The target is ferredoxin from Actinomycetes.

Target sequence: MAYVVTDACVDILDQSCVEECPVDCIYQGDRMMYIHPDECVDCGKCMTVCPSDAIHWEHKIPVDLAPFATAAVEFFEEHEDAAGGASSRGPVGVDHPLLRERRGTGED

Starting minibinder sequence: SRLMREYERDSRMRRRIRELMRRFLRENGLPPLSEEDEEDLLMLIWAIKWFMDGGEGSFAEFRRRYYAPEVFRRITREHRRMIKWALRRL

Structure prediction before any mutation:
Amino acid sequence: MAYVVTDACVDILDQSCVEECPVDCIYQGDRMMYIHPDECVDCGKCMTVCPSDAIHWEHKIPVDLAPFATAAVEFFEEHEDAAGGASSRGPVGVDHPLLRERRGTGED
Amino acid sequence: SRLMREYERDSRMRRRIRELMRRFLRENGLPPLSEEDEEDLLMLIWAIKWFMDGGEGSFAEFRRRYYAPEVFRRITREHRRMIKWALRRL
């Protein structure tokens, strides 16, 4: 039950979503942003402001993009210090392994 | 700002949010919030609901104007759970 950033964000990193997040739960990786699924309060503001339409509500995410919901969970399990507020933590600087095989626009 | 004017007027919703916050803390065995933390989180919950309901303005502007960075450092995991829980009941 969270919003999820997908491959449309990769290598674009617009970050309009970050400033609109009321609980500051959107963390920067290397090529993509990640929404902390335990910190997200399901307000949806990030989805409405993303110019790349990269953000989906977990319950309505297209099936082919569902791996990004899993990737978000795994990202925060691997980086437990990426918690408690993105602005105070700062960029994590790495991505989930899922991105090794993705170009960034989903042009397949 | 329009948001703050509506916030000041909306005493019924502020009372409802305060009741939900206190109920969450009791039911989960958590200590009561300080007066300052209660008011900060109450205003945050109210503002989130305002924007979810299509209220005008941007949360980025609201956040910069009313929430210093240290407010986010004080928001714990349990407080985020409380915010989500309360919003579902509004």
């Amino acid at each position: 039950m969270a919003y999820v950033v997908t491959d449309a964000c990769v290598d674009i990193l617009d970050q309009s979503c970050v400033e609109e997040c009321p609980v500051d739960c959107i963390y920067q990786g290397d090529r993509m942003m990640y929404i902390h699924p335990d910190e997200c309060v399901d307000c949806g503001k990030c989805m409405t402001v993303c110019p790349s339409d990269a953000i989906h509500w977990e319950h309505k995410i297209p099936v082919d993009l569902a791996p990004f919901a899993t990737a978000a969970v795994e990202f925060f399990e691997e980086h437990e210090d990426a918690a408690g507020g993105a602005s105070s933590r700062g960029p994590v600087g790495v991505d989930h392994p899922l991105l090794r095989e993705r170009r960034g626009t989903g042009e397949d | 700002s329009r948001l703050m004017r509506e916030y000041e007027r909306d005493s019924r919703m502020r009372r409802r949010i305060r009741e939900l916050m206190r109920r969450f803390l009791r039911e989960n065995g958590l200590p009561p919030l300080s007066e300052e933390d209660e008011e900060d989180l109450l205003m945050l919950i109210w503002a989130i609901k305002w924007f979810m309901d299509g209220g005008e303005g941007s949360f980025a502007e609201f956040r910069r104007r009313y929430y210093a960075p240290e407010v986010f450092r004080r928001i714990t995991r349990e407080h985020r759970r409380m915010i989500k829980w309360a919003l579902r009941r509004l």

All structures here were computed, and each effect on binding is a judgment drawn from a predicted interface, not a measurement.

## Candidate 1: position 11

Mutating the binder's serine 11 to glycine was expected to make little difference. Neither residue kept in contact with the target from this spot in helix 2. The starting design remained the template, the best design so far and the base for further mutations.

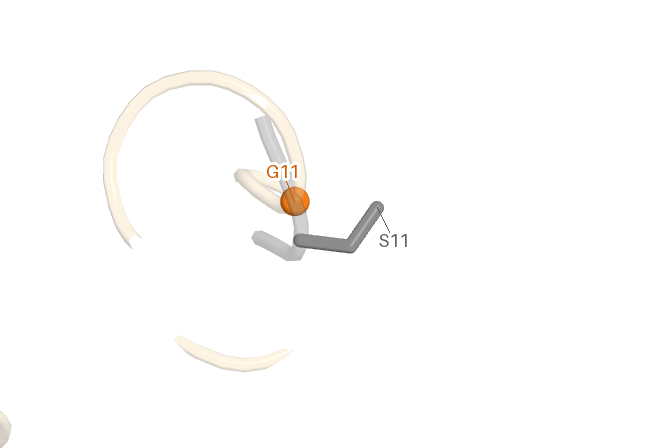
Serine 11 to glycine, with the old side chain gray and the new one orange; target residues, blue in close-ups, are too distant to appear. These views use one predicted model apiece and draw its polar contacts as dashes; only those that persist from model to model count as bonds in the text.

## Candidate 2: position 83

Isoleucine 83 to valine, in helix 6, was also expected to be neutral. Isoleucine only grazed the target's Val23 and Val41, so the shorter valine probably gave up little when it lost touch with them. The template stayed.

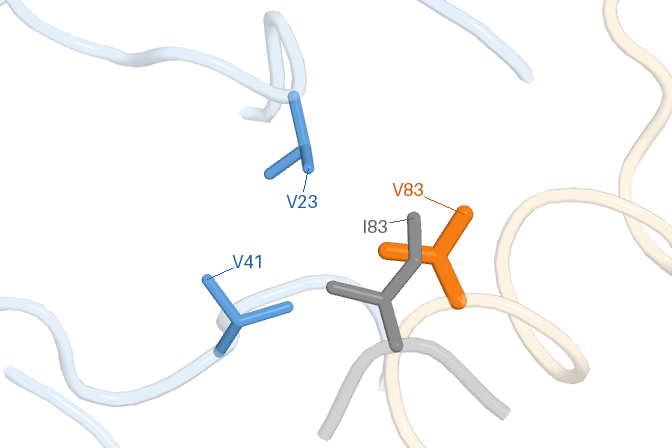
Isoleucine 83 to valine, beside the target's Val23 and Val41.

## Candidate 3: positions 80 and 88

Changing arginine 80 to aspartate and arginine 88 to aspartate left predicted binding about level, and neither was kept. Arg80 had hydrogen-bonded to the target's Val23 backbone and rested against Glu39 and Gly84. The binder now docked differently, with Asp80 hydrogen-bonding to the target's His59 and Met1 backbone, close to the like-charged Asp42. Position 88 stayed clear of the target. The tie therefore said little about aspartate in the original arrangement.

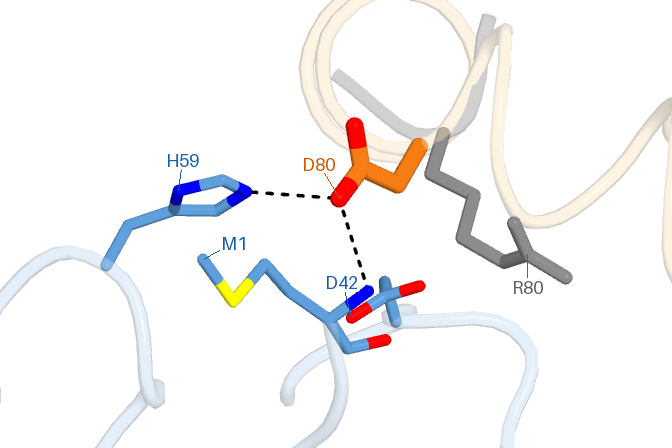
Arginine 80 to aspartate, with the old binder laid onto the new pose, near the target's Met1, Asp42 and His59.

## Candidate 4: positions 48, 72 and 83

Isoleucine 48 to methionine, phenylalanine 72 to arginine and isoleucine 83 to leucine were together expected to hurt badly. No reliable complex emerged, and all were dropped. Ile48, in helix 3, had leaned on the target's Pro22, while Phe72 and Ile83 made only glancing contacts. A disturbed hydrophobic fit around the proline was plausible, but no single mutation could be blamed.

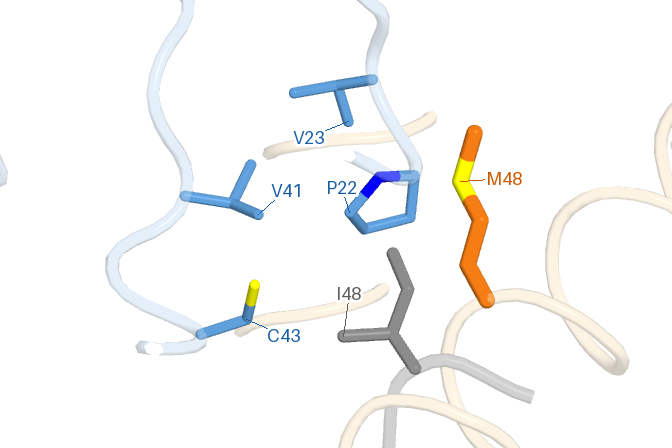
Isoleucine 48 to methionine, near the target's Pro22, Val23, Val41 and Cys43.

## Candidate 5: position 87

With leucine 87 to isoleucine, no real change in binding was expected. Leucine had reached from helix 6 to the target's Val41, and its isomer did not hold that contact, which was apparently dispensable. The template kept leucine.

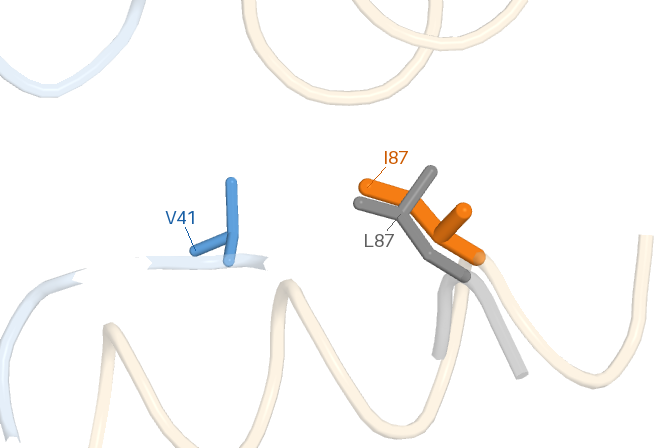
Leucine 87 to isoleucine, beside the target's Val41.

## Candidate 6: position 73

Arginine 73 to lysine, in helix 5, was expected neither to help nor to hurt. Lysine preserved the charge but lost arginine's contact with the target's Ser88, suggesting that this contact mattered little. It was not adopted.

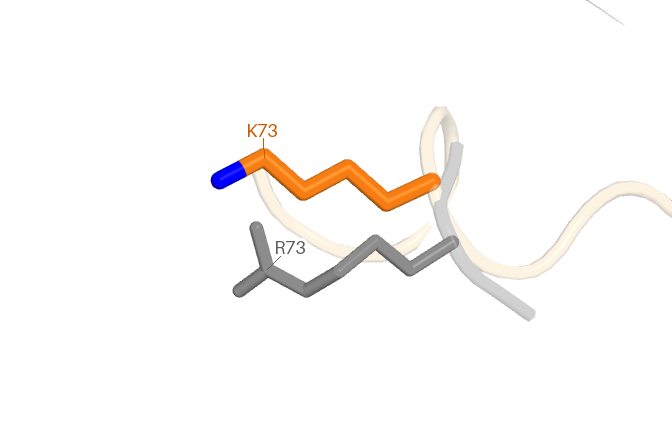
Arginine 73 to lysine, with the old binder laid onto the new pose and no target residue near enough to draw.

## Candidate 7: position 59

On its own, phenylalanine 59 to aspartate was expected to hurt severely, and it was discarded. Phe59, in helix 4, had lain against the target's Glu20, Cys21 and Pro22, with its backbone hydrogen-bonded to Glu20. The mutant could not be placed with confidence. Aspartate probably both removed a broad nonpolar surface and brought a negative charge up to an acidic patch.

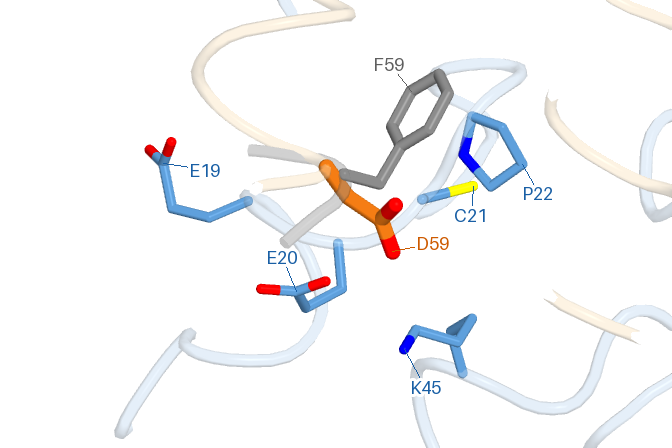
Phenylalanine 59 to aspartate, among the target's Glu19, Glu20, Cys21, Pro22 and Lys45.

## Candidate 8: positions 44, 48 and 80

The combination of leucine 44 to tyrosine, isoleucine 48 to tyrosine and arginine 80 to phenylalanine was expected to hurt and was set aside. Leu44 and Ile48 had both touched the target's Pro22, where bulky rings may not have fitted. Phenylalanine's side chain also could not replace Arg80's hydrogen bond to the target's Val23. With the docking uncertain, these remained guesses.

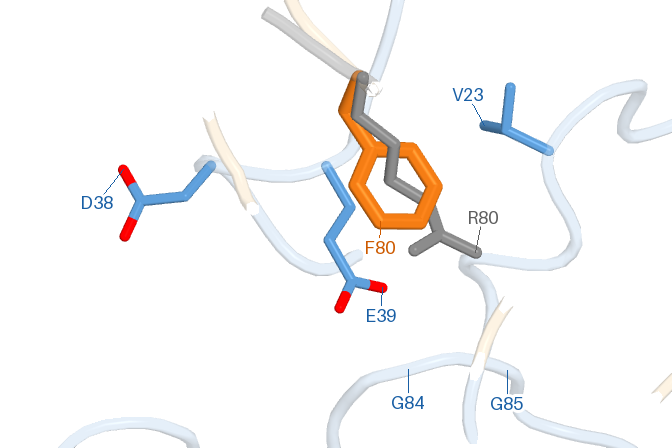
Arginine 80 to phenylalanine, near the target's Val23, Asp38, Glu39, Gly84 and Gly85.

## Candidate 9: positions 60 and 87

Pairing alanine 60 to serine with leucine 87 to glutamate was expected to weaken binding, so the template stood. Ala60 had nestled against the target's Glu19, its backbone hydrogen-bonded to Glu19 and Glu20, while Leu87 had met the target's Val41. No dependable structure showed what changed. Serine may have disturbed a close fit, or glutamate may have been unwelcome beside a nonpolar residue on an acidic protein.

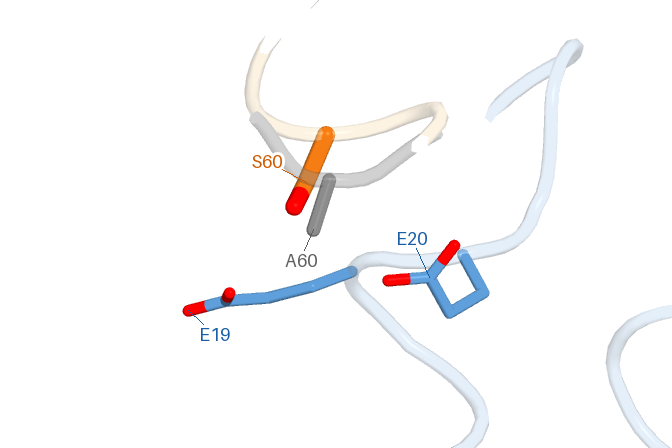
Alanine 60 to serine, beside the target's Glu19 and Glu20.

## Candidate 10: positions 65 and 72

Arginine 65 to glutamate with phenylalanine 72 to glutamine came out about even in predicted binding and was not retained. Position 65 stayed off the interface. Gln72 touched the target's Asp24, where phenylalanine had brushed Pro22 and Gly84. The binder's Arg63 gained hydrogen bonds to the target's Glu19 and Cys21 backbones, perhaps offsetting the loss of Arg64's salt bridge with the target's Glu19.

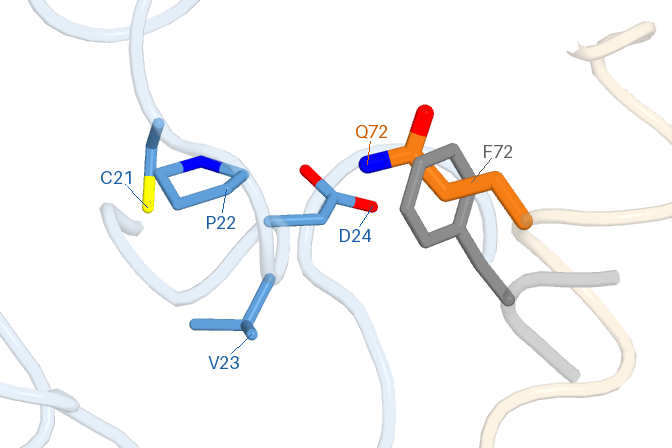
Phenylalanine 72 to glutamine, near the target's Cys21, Pro22, Val23 and Asp24.

## Candidate 11: positions 80, 83 and 84

Arginine 80 to isoleucine, isoleucine 83 to valine and lysine 84 to asparagine were jointly expected to hurt. They gave no trustworthy docking and were dropped. Val83 had been tolerated alone, which cast suspicion on the others. Arg80 and Lys84 had hydrogen-bonded to the target's backbone at Val23 and Cys40, respectively, and shorter, uncharged side chains probably suited this acidic region less well.

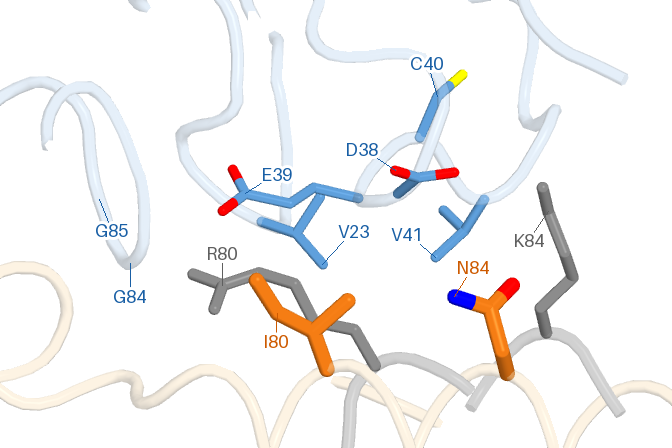
Lysine 84 to asparagine and arginine 80 to isoleucine, near the target's Val23, Glu39, Cys40 and Val41.

## Candidate 12: position 80

Arginine 80 to lysine was expected to help, and this candidate became the template. Lysine kept the hydrogen bond to the target's Val23 backbone, settled against that residue and formed a salt bridge with Glu39. Its compact charged tip may have fitted better than arginine's broad one.

The neighbors adjusted too. The binder's Arg77 gained a hydrogen bond to the target's His36 and contact with Asp38, while the binder's Lys84 gave up its bond to the target's Cys40 and touched Asp42.

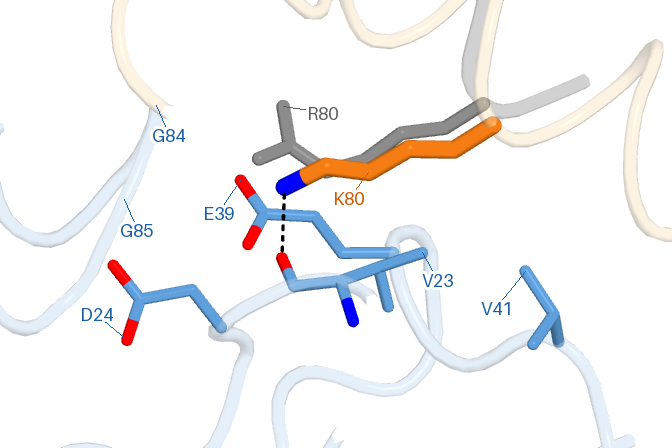
Arginine 80 to lysine, near the target's Val23, Asp24, Glu39 and Val41.

## Candidate 13: positions 72 and 80

Phenylalanine 72 to methionine, combined with lysine 80 to arginine, was expected to hurt and was not kept. In the new template, Phe72 lay across the target's Pro22, Val23 and Asp24, whereas methionine touched only Val23. Restoring arginine cost the salt bridge to the target's Glu39, and the binder's Arg77 lost its contacts. Since this undid the previous gain, arginine was the likelier cause.

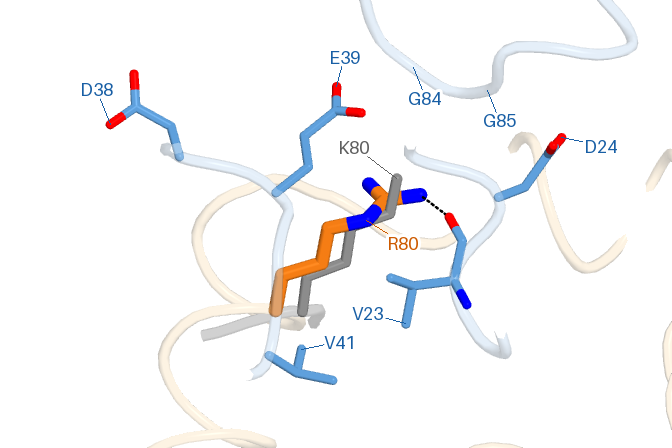
Lysine 80 to arginine, near the target's Val23, Asp24, Asp38 and Glu39.

## Candidate 14: positions 52 and 63

Methionine 52 to phenylalanine plus arginine 63 to valine brought a large expected loss, leaving the template unchanged. Met52 had rested on the target's Cys43. Arg63 had hydrogen-bonded to the target's Val18 and Cys21 backbones and formed a salt bridge with Asp24. Valine could supply none of those bonds, though a stiff ring at 52 may also explain why no convincing complex formed.

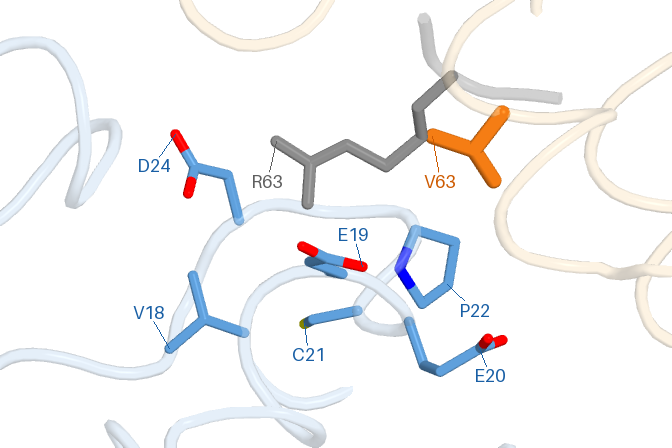
Arginine 63 to valine, near the target's Val18, Glu19, Cys21 and Asp24.

## Candidate 15: positions 60, 80 and 84

Together, alanine 60 to asparagine, lysine 80 to arginine and lysine 84 to histidine were expected to do serious harm, and none was adopted. The template's lysines had formed salt bridges with the target's Glu39 and Asp42. Histidine, shorter and mostly uncharged, was probably a poor substitute at 84, and asparagine may have crowded the target's Glu19. The docking was too uncertain to separate these effects.

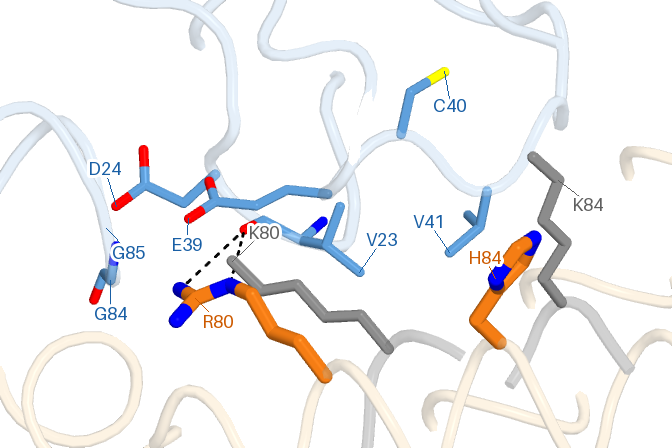
Lysine 80 to arginine and lysine 84 to histidine, near the target's Val23, Glu39, Cys40 and Val41.

## Candidate 16: positions 44, 48 and 88

Leucine 44 to tyrosine, isoleucine 48 to leucine and arginine 88 to alanine were expected to hurt greatly and were abandoned. Arg88 had no lasting target contact, so the pair against the target's Pro22 seemed more likely responsible. As in candidate 8, changing both left no credible placement, hinting that shape mattered as well as hydrophobicity.

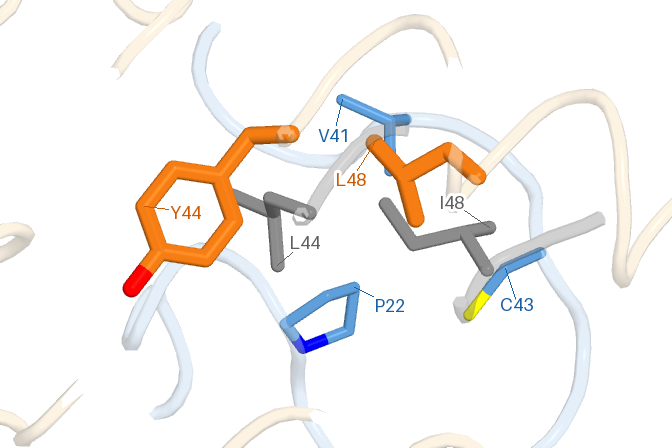
Isoleucine 48 to leucine and leucine 44 to tyrosine, near the target's Pro22, Val41 and Cys43.

## Candidate 17: positions 51 and 73

Little change was expected from phenylalanine 51 to tyrosine with arginine 73 to leucine, and the template stayed. Tyr51 just reached the target's Lys45, which also gained a hydrogen bond from the binder's Gly57 backbone. Leu73 lost touch with the target's Ser88, again at no evident cost, and the binder's Lys84 no longer rested against the target's Asp42.

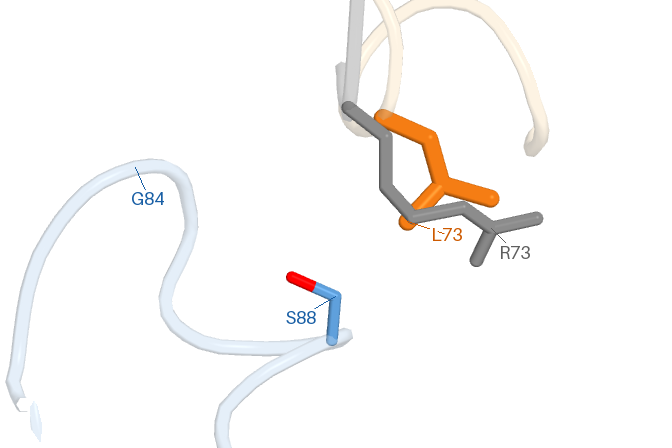
Arginine 73 to leucine, near the target's Gly84 and Ser88.

## Candidate 18: positions 11 and 77

Serine 11 to proline and arginine 77 to leucine were expected to help, and both entered the template. Position 11 remained away from the target. In helix 6, Leu77 gave up arginine's hydrogen bond to the target's His36 but lay against both Asp38 and Glu39. Even acidic residues have nonpolar carbons that leucine can cover, which may explain the gain, although an indirect effect of proline could not be excluded.

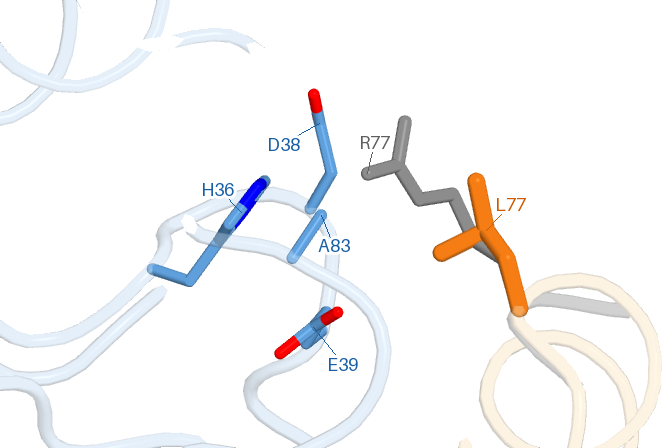
Arginine 77 to leucine, near the target's His36, Asp38, Glu39 and Ala83.

## Candidate 19: positions 57, 65 and 72

Glycine 57 to leucine, arginine 65 to glutamate and phenylalanine 72 to methionine were expected to improve binding, and all were carried forward. Leu57, in a loop, kept glycine's backbone hydrogen bond to the target's Lys45, and position 65 still made no contact. Met72 touched the target's Val23, a natural nonpolar partner, where phenylalanine had touched Asp24. Yet Met72 had also featured in the setback of candidate 13, and the contacts did not settle which mutation helped.

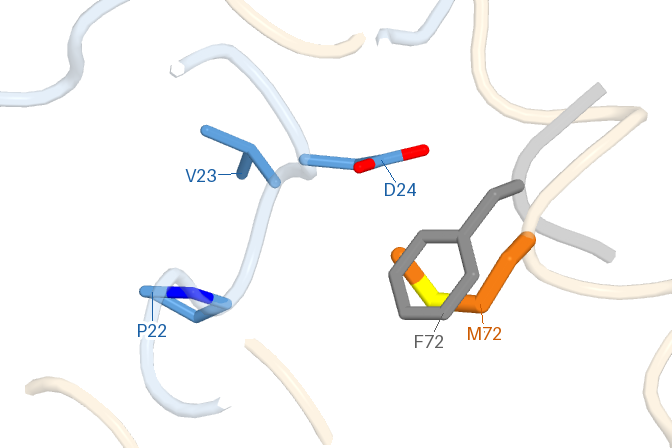
Phenylalanine 72 to methionine, near the target's Pro22, Val23 and Asp24.

## The resulting design

Candidate 19 was the best overall, with a confidently modelled interface and far better predicted binding than the start. It carried Pro11, Leu57, Glu65, Met72, Leu77 and Lys80.

Final sequence: SRLMREYERDPRMRRRIRELMRRFLRENGLPPLSEEDEEDLLMLIWAIKWFMDGGELSFAEFRREYYAPEVMRRITLEHKRMIKWALRRL

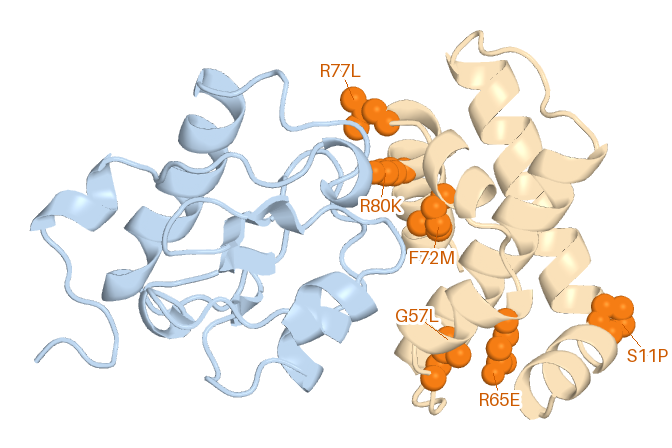
The whole final complex, with the target pale blue, the binder pale orange and side chains that differ from the start as orange spheres.

## What the target wants

The predictions favored nonpolar side chains over the target's Pro22, Val23, Val41 and Cys43. The binder's Phe59 and Ile48 covered Pro22, Met72 met Val23, Met52 met Cys43, and Ile83 and Leu87 met Val41. Phe59 had the clearest individual support, while positions 83 and 87 tolerated similar residues.

Around this patch, the predictions favored long, positive side chains that reached backbone oxygens and acidic groups. Lysine outdid arginine at binder position 80, bridging to the target's Glu39, while Lys84 paired with the target's Asp42 and Arg63 bonded to its Cys21 backbone. A small alanine at 60 sat close to the target's Glu19 and Glu20, and leucine at 77 covered its Asp38 and Glu39.

The clearest thing to avoid was aspartate at binder position 59. Combinations that replaced Leu44 and Ile48, enlarged Ala60, or removed the charge of Arg63 or Lys84 were also expected to hurt, though those changes were never tested singly.